The target was a gamma-butyrobetaine hydroxylase-like N-terminal domain-containing protein from Hyphomicrobiales. Its site consisted mainly of two stretches of β-strand, offering backbone for hydrogen bonding and hydrophobic side chains interspersed with charged ones. The binder was a 125-residue nanobody. All structures and binding effects described here came from computation, not from measurement.

Target sequence: MGLQPQSTVDGPLFDANDAPEEIVVARGGRDFRMSWTDGSKAETGAEQLRLRCRCAWCTRARADGEFPNAFEDVAIVAIEPFGAHAAHIRFSDGHDRGIFPWTYLRGIATGAAEAAVRPRG

Starting nanobody: QVQLVESGGGVVQTGDSLMLSCTVSGHSSSTFRMGWFRQTPRKQREFVAAISWSNGFRIYGNSVKGRFTVSRDNAKNMVYLRMNSLKPEDTAVYFCAVTQSKYQITVSAGLVDYWGQGTQVTVSS

This is the structural model for those sequences.
């Protein structure tokens, strides 16, 4: 049972998997906020996203015990829609394998998505 | 040869609106993506806004959220920046920016491949 945003809209079609209508970046890409047409919002930091990347390289690093506990000062440097339901995110540490479903991004922002390591506060 | 033509800058009062536009000309490529950055003296170029060429996906810097709107006209190969509720802090040189990387939208100046000459926006108190 993953993160499920609640829709209260009975009018225009809204799919919880849809891309946000707007993204806001702050502090040079270290902060990241999403807004959807139903008024819902989600906010998180680039480090929280980087810690929770599920690409094959990050998955292998976790399995090998080599995944870092922190990504100091990491920032988002590029964002691109990936299909209808995800974002491709590039980070300032050079990591460009991050594919994040929008529902997963919402889960990270609310603290519902599982973290492999303790996020830096 | 890629050329960026910016227009719409000027001197305005606090609270006014202004619209900038930018056209990319030269080699036609679906890998060109356009956005806006700005620079004040003694500061690095700051990301302002960008829009996906294919689906209208929009990204804003926090300092302009809710006041600026980025839009595009694919037929004319143009991107626009509508700036509402202007403040003295918005005073800057505004640059149109283009990338040819495999990513369509960059929020980092270091990933920009081509810059326009810039257009001055000055917001008086």
């Amino acid at each position: 049972m993953g993160l499920q945003p609640q829709s209260t809209v009975d009018g225009p079609l809204f799919d919880a998997n849809d891309a946000p209508e707007e993204i806001v970046v702050a502090r040079g890409g270290r902060d990241f906020r999403m807004s959807w047409t139903d008024g819902s919002k989600a906010e998180t930091g680039a480090e929280q996203l980087r810690l929770r990347c599920r690409c094959a390289w990050c998955t292998r690093a976790r399995a090998d015990g080599e995944f870092p506990n922190a990504f100091e000062d990491v920032a988002i440097v590029a964002i691109e829609p990936f299909g209808a339901h995800a974002a491709h995110i590039r980070f300032s540490d050079g990591h460009d394998r991050g594919i994040f479903p929008w529902t997963y991004l919402r889960g990270i922002a609310t603290g519902a998505a599982e973290a492999a390591v303790r996020p830096r506060g | 040869q890629v050329q960026l033509v910016e227009s719409g800058g000027g001197v305005v009062q606090t609270g006014d609106s202004l619209m900038l536009s930018c056209t990319v000309s030269g080699h036609s490529s679906s890998t060109f993506r356009m956005g806006w950055f700005r620079q004040t003296p003694r500061k690095q170029r700051e990301f302002v806004a960008a829009i996906s060429w294919s689906n209208g996906f929009r990204i804003y810097g926090n300092s302009v959220k809710g006041r600026f709107t980025v839009s595009r006209d694919n037929a004319k190969n143009m991107v626009y920046l509508r700036m509402n509720s202007l403040k003295p802090e918005d005073t800057a040189v505004y640059f149109c920016a283009v990338t040819q990387s495999k990513y369509q939208i960059t929020v980092s100046a270091g990933l920009v491949d081509y810059w326009g000459q810039g257009t001055q926006v000055t917001v008086s108190s």

Residues are numbered sequentially along each chain, not by an antibody scheme. Initially, the nanobody's CDR2 and adjoining framework paired with the backbone of target Ile23 and Val25, while CDR3 paired with target Val77 and Ile79. Each variant was compared with the parent sequence, the best design up to that point.

## Variant 1: position 57

Changing Phe57 to Met in CDR2 made predicted binding much stronger. The phenylalanine had rested against target Ile23, Ile79, Pro81 and Trp102. Methionine gave up Ile79, kept the others and reached Pro20, suggesting that a flexible chain fitted this hydrophobic patch better than a rigid ring. This became the parent sequence.

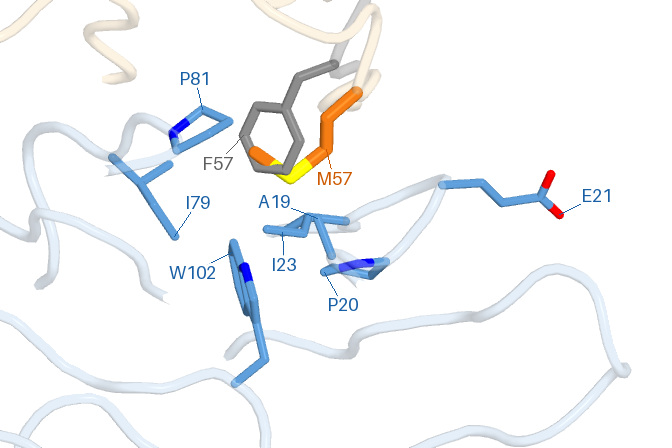
Phe57 to Met near target Pro20, Ile23, Ile79, Pro81 and Trp102, with the old side chain gray, the new one orange and target residues blue. These views use one predicted model apiece and draw its polar contacts as dashes; a bond that most other predictions lack is treated as absent in the text.

## Variant 2: positions 54 and 105

Ser54 to Arg in CDR2, together with Ile105 to Tyr in CDR3, scored far below the parent sequence. The serine had grazed target Glu80 and Pro81, whereas arginine found no lasting partner. Tyrosine preserved the backbone hydrogen bond to target Ile79 and the contact with Glu80, and added packing against Ile79. These contacts did not explain so large a drop, and the pair was discarded.

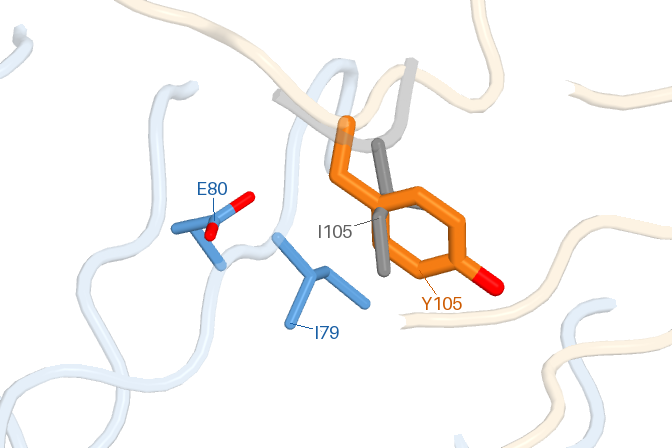
Ile105 to Tyr beside target Ile79 and Glu80.

## Variant 3: positions 106 and 111

Predicted affinity was higher with Thr106 to Ser and Leu111 to Trp, both in CDR3. Serine lost the threonine's hydrogen bond to the target Val77 backbone and only brushed Val77 and Ala78. Tryptophan lay against target Val77 and Arg90, as leucine had, perhaps covering them more fully. Nearby, binder Gln104 gained contacts with target Ile79 and His88, while binder Lys102 lost a salt bridge to target Asp96. Neither substitution could be credited alone, and both were carried forward.

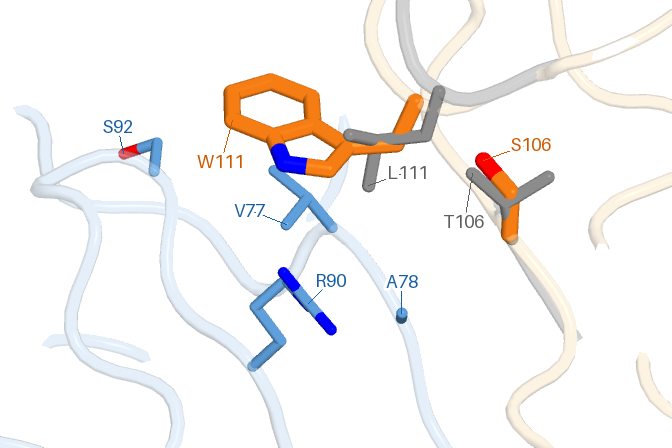
Leu111 to Trp and Thr106 to Ser with target Val77, Ala78 and Arg90.

## Variant 4: positions 58, 101 and 107

Combining Arg58 to His in CDR2 with Ser101 to Asn and Val107 to Ala in CDR3 was expected to reduce affinity sharply. In the parent sequence, Arg58 made backbone hydrogen bonds to target Glu21 and Ile23 and a salt bridge to Glu21. Val107 touched target Ile76 and Val77 and paired with the latter's backbone, while Ser101 had no persistent contact. The variant could not be placed reliably on the target, leaving its contacts unknown, and was dropped.

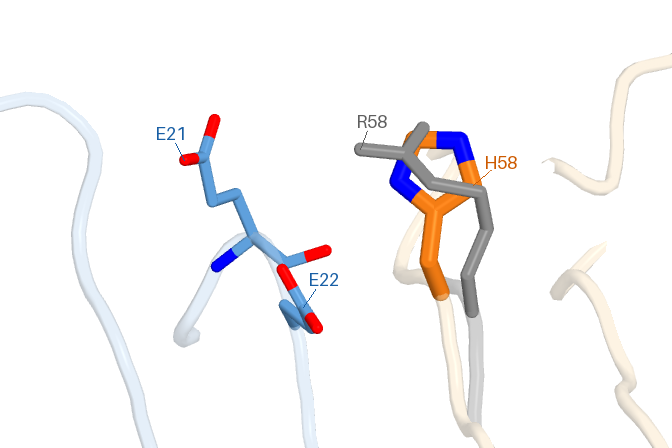
Arg58 to His near target Glu21 and Glu22.

## Variant 5: position 111

Trp111 to Met left predicted affinity essentially unchanged. Methionine still covered target Val77 but no longer met Arg90, so the aromatic ring appeared dispensable as long as a sizeable hydrophobic side chain remained. Tryptophan stayed.

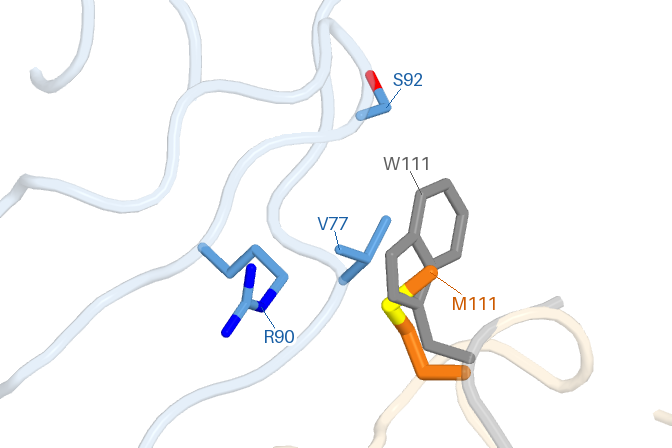
Trp111 to Met with target Val77, Arg90 and Ser92.

## Variant 6: positions 102, 103 and 106

Three CDR3 substitutions, Lys102 to Ile, Tyr103 to Pro and Ser106 to Thr, together scored above the parent sequence. Isoleucine leaned on target Arg90 as lysine had, but without bringing a positive charge to it. Proline lightly touched target Glu80, as tyrosine had, and also His88 and Arg90. The restored threonine regained its hydrogen bond to the target Val77 backbone.

Elsewhere, binder Ser54 gained a hydrogen bond to target Glu80, binder Val107 traded target Ile76 for Val25, and binder Ser108 lost its backbone bond to Val77. Less charge repulsion, a stiffer loop or the recovered bond could each have helped. All three substitutions entered the parent sequence.

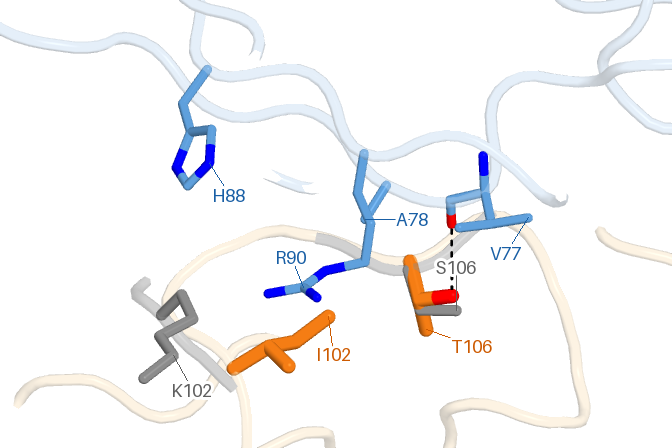
Lys102 to Ile and Ser106 to Thr with target Val77, Ala78, His88 and Arg90.

## Variant 7: position 58

With Arg58 to Thr, predicted binding was far weaker. No dependable pose emerged, so arginine was retained. Its contacts in the current parent sequence were backbone bonds to target Glu21 and Ile23, which threonine could in principle also make, so they did not account for the loss.

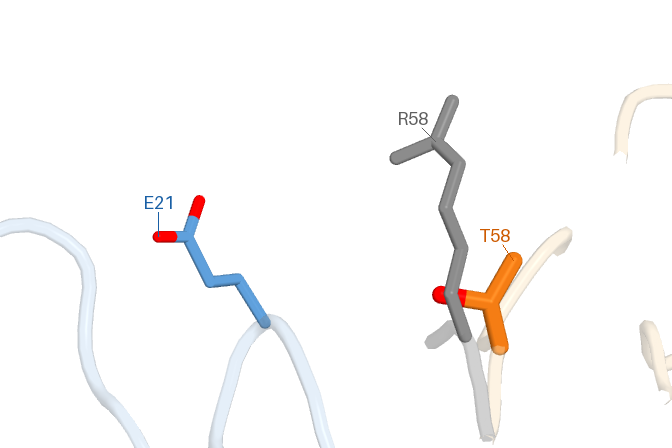
Arg58 to Thr near target Glu21, with the variant laid onto the earlier design's pose.

## Variant 8: position 57

The reversion Met57 to Phe lowered predicted affinity. The ring kept target Ile23, Pro81 and Trp102 but missed Pro20. Although binder Ile59 picked up target Val25 and Ile79, other CDR2 contacts disappeared: Ser54 with target Glu80, Asn55 with Pro81, and the Arg58 backbone with Glu21. Methionine probably let the loop seat better, and it was kept.

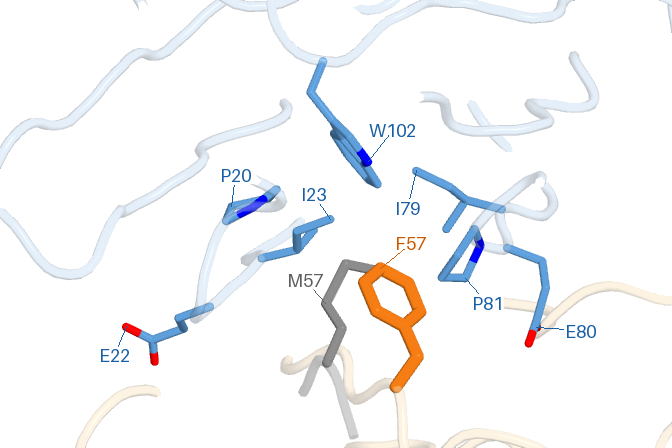
Met57 to Phe among target Pro20, Ile23, Pro81 and Trp102.

## Variant 9: position 104

Gln104 to Met in CDR3 scored level with the parent sequence. Glutamine had lain across target Ala78, Ile79, Glu80 and His88, hydrogen bonding to Arg90 and the His88 backbone. Methionine replaced those bonds with wider packing that included Ile89 and Arg90, while binder Ser52 and Ser54 lost their bonds to Glu80. The gains and losses may have cancelled, and glutamine remained.

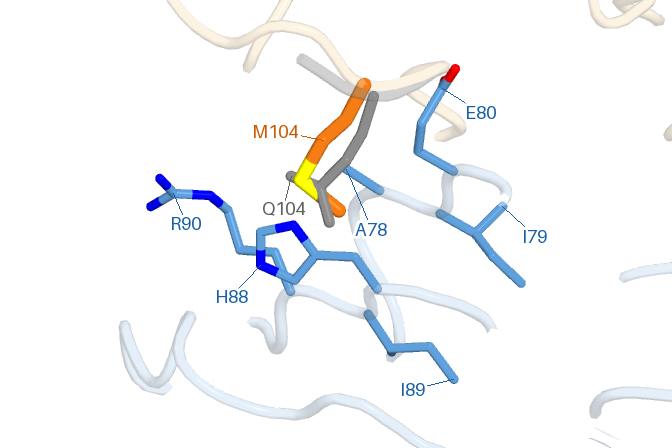
Gln104 to Met against target Ala78, Ile79, Glu80, His88, Ile89 and Arg90.

## Variant 10: position 59

Shortening Ile59 to Val in CDR2 made little difference to predicted binding. Both side chains touched target Ile23, so the extra carbon seemed to contribute little. The substitution was not adopted.

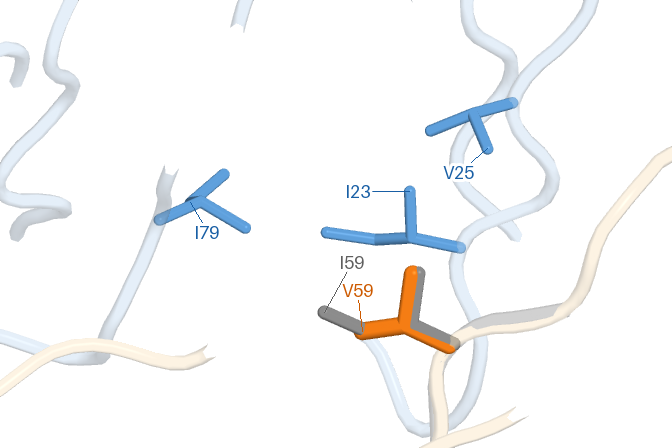
Ile59 to Val near target Ile23, Val25 and Ile79.

## Variant 11: positions 52, 57 and 105

Predicted affinity was much lower for Ser52 to Arg and Met57 to Phe in CDR2, combined with Ile105 to Leu in CDR3. Arginine exchanged the serine's hydrogen bond to target Glu80 for a salt bridge and lost Pro81. Phenylalanine missed target Pro20 and Trp102, and the same neighboring CDR2 contacts vanished as in variant 8. Leucine kept the backbone bonds to target Ile79 and Glu80 but stopped packing against Glu80. Phenylalanine, unfavorable alone, probably explained part of the loss, which the salt bridge did not offset. None was kept.

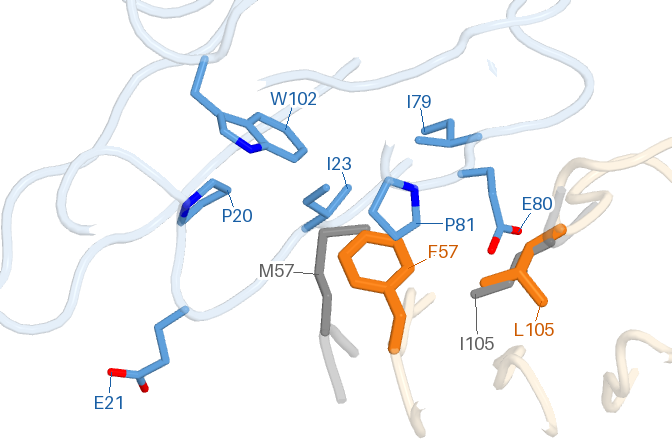
Met57 to Phe and Ile105 to Leu with target Pro20, Ile23, Ile79, Glu80, Pro81 and Trp102.

## Variant 12: position 107

On its own, Val107 to Ala was expected to reduce affinity greatly. Valine had contacted target Val25 and Val77, spanning both strands, and paired with the Val77 backbone. Alanine merely skimmed Val77, and binder Gln104, Ile105 and Ser108 also lost contacts. Valine apparently anchored CDR3, so its removal may have contributed to the result of variant 4. It stayed in place.

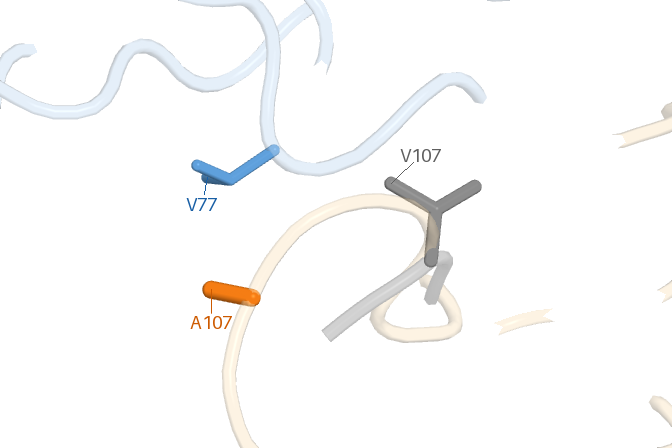
Val107 to Ala beside target Val77, with the old binder laid onto the new pose.

## Variant 13: position 52

Ser52 to Asn had no appreciable effect on predicted affinity. Asparagine reproduced the serine's hydrogen bond to target Glu80 and its contact with Pro81, suggesting that either small polar residue would serve. Serine was retained.

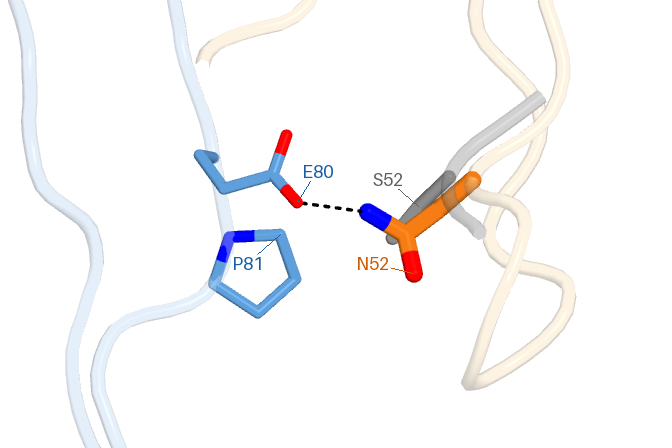
Ser52 to Asn with target Glu80 and Pro81.

## Variant 14: position 58

Arg58 to Tyr scored far below the parent sequence and was set aside. As with histidine and threonine here, the pose was too uncertain to show whether the backbone bonds to target Glu21 and Ile23 survived. Arginine's positive charge may have suited the acidic Glu21 and Glu22, although its salt bridge was not present in every model.

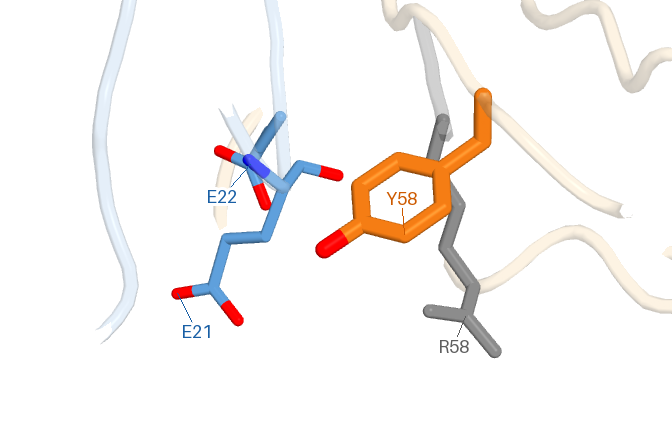
Arg58 to Tyr near target Glu21 and Glu22, with the variant laid onto the earlier design's pose.

## Variant 15: position 55

Predicted binding was about the same after Asn55 to His in CDR2. Both residues sat against target Pro81. Binder Ser54 lost its hydrogen bond to target Glu80, as it had in variants 9 and 13, again with no evident cost. The parent sequence was unchanged.

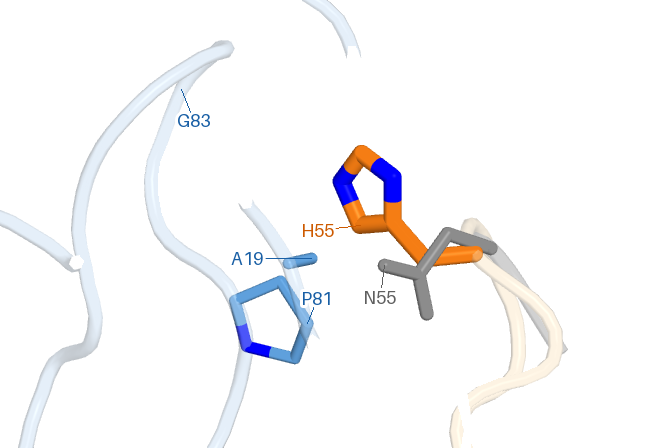
Asn55 to His near target Ala19, Pro81 and Gly83.

## The final design and the target's preferences

The best design was variant 6, which differed from the start by Phe57 to Met, Lys102 to Ile, Tyr103 to Pro and Leu111 to Trp. Its predicted affinity was much higher than that of the starting nanobody, and its interface was modelled with confidence.

Final sequence: QVQLVESGGGVVQTGDSLMLSCTVSGHSSSTFRMGWFRQTPRKQREFVAAISWSNGMRIYGNSVKGRFTVSRDNAKNMVYLRMNSLKPEDTAVYFCAVTQSIPQITVSAGWVDYWGQGTQVTVSS

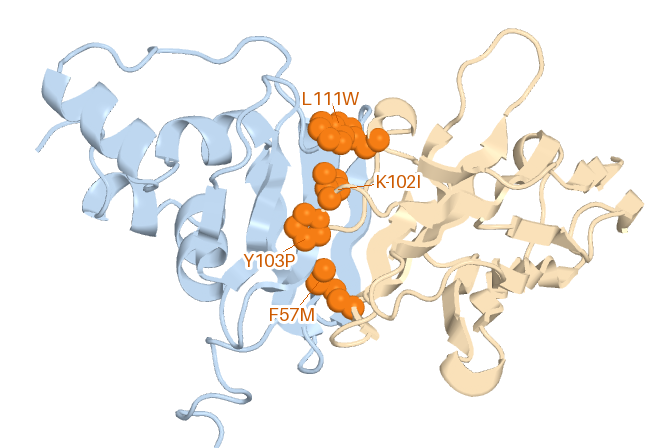
The final complex, with the target pale blue, the binder pale orange and side chains that differ from the start as orange spheres.

The predictions favored a binder that paired with the backbone of both target strands: binder Arg58, Tyr60 and Asn62 along target Glu21 to Val25, and binder Ile105 and Val107 along target Val77 to Ile79. The clearest side-chain preferences were flexible methionine at binder position 57, against target Pro20, Ile23, Pro81 and Trp102; arginine at 58; and valine at 107, between target Val25 and Val77. Ile102, Pro103 and Thr106 were favored as a group.

There was more latitude elsewhere in the binder, with serine or asparagine at 52, asparagine or histidine at 55, isoleucine or valine at 59, glutamine or methionine at 104, and tryptophan or methionine at 111. The predictions argued against phenylalanine at 57, replacing Arg58 and trimming Val107 to alanine. Arginine at 52 or 54, near target Glu80, and tyrosine or leucine at 105 appeared only in poorly scoring combinations, so they warranted caution without being individually ruled out.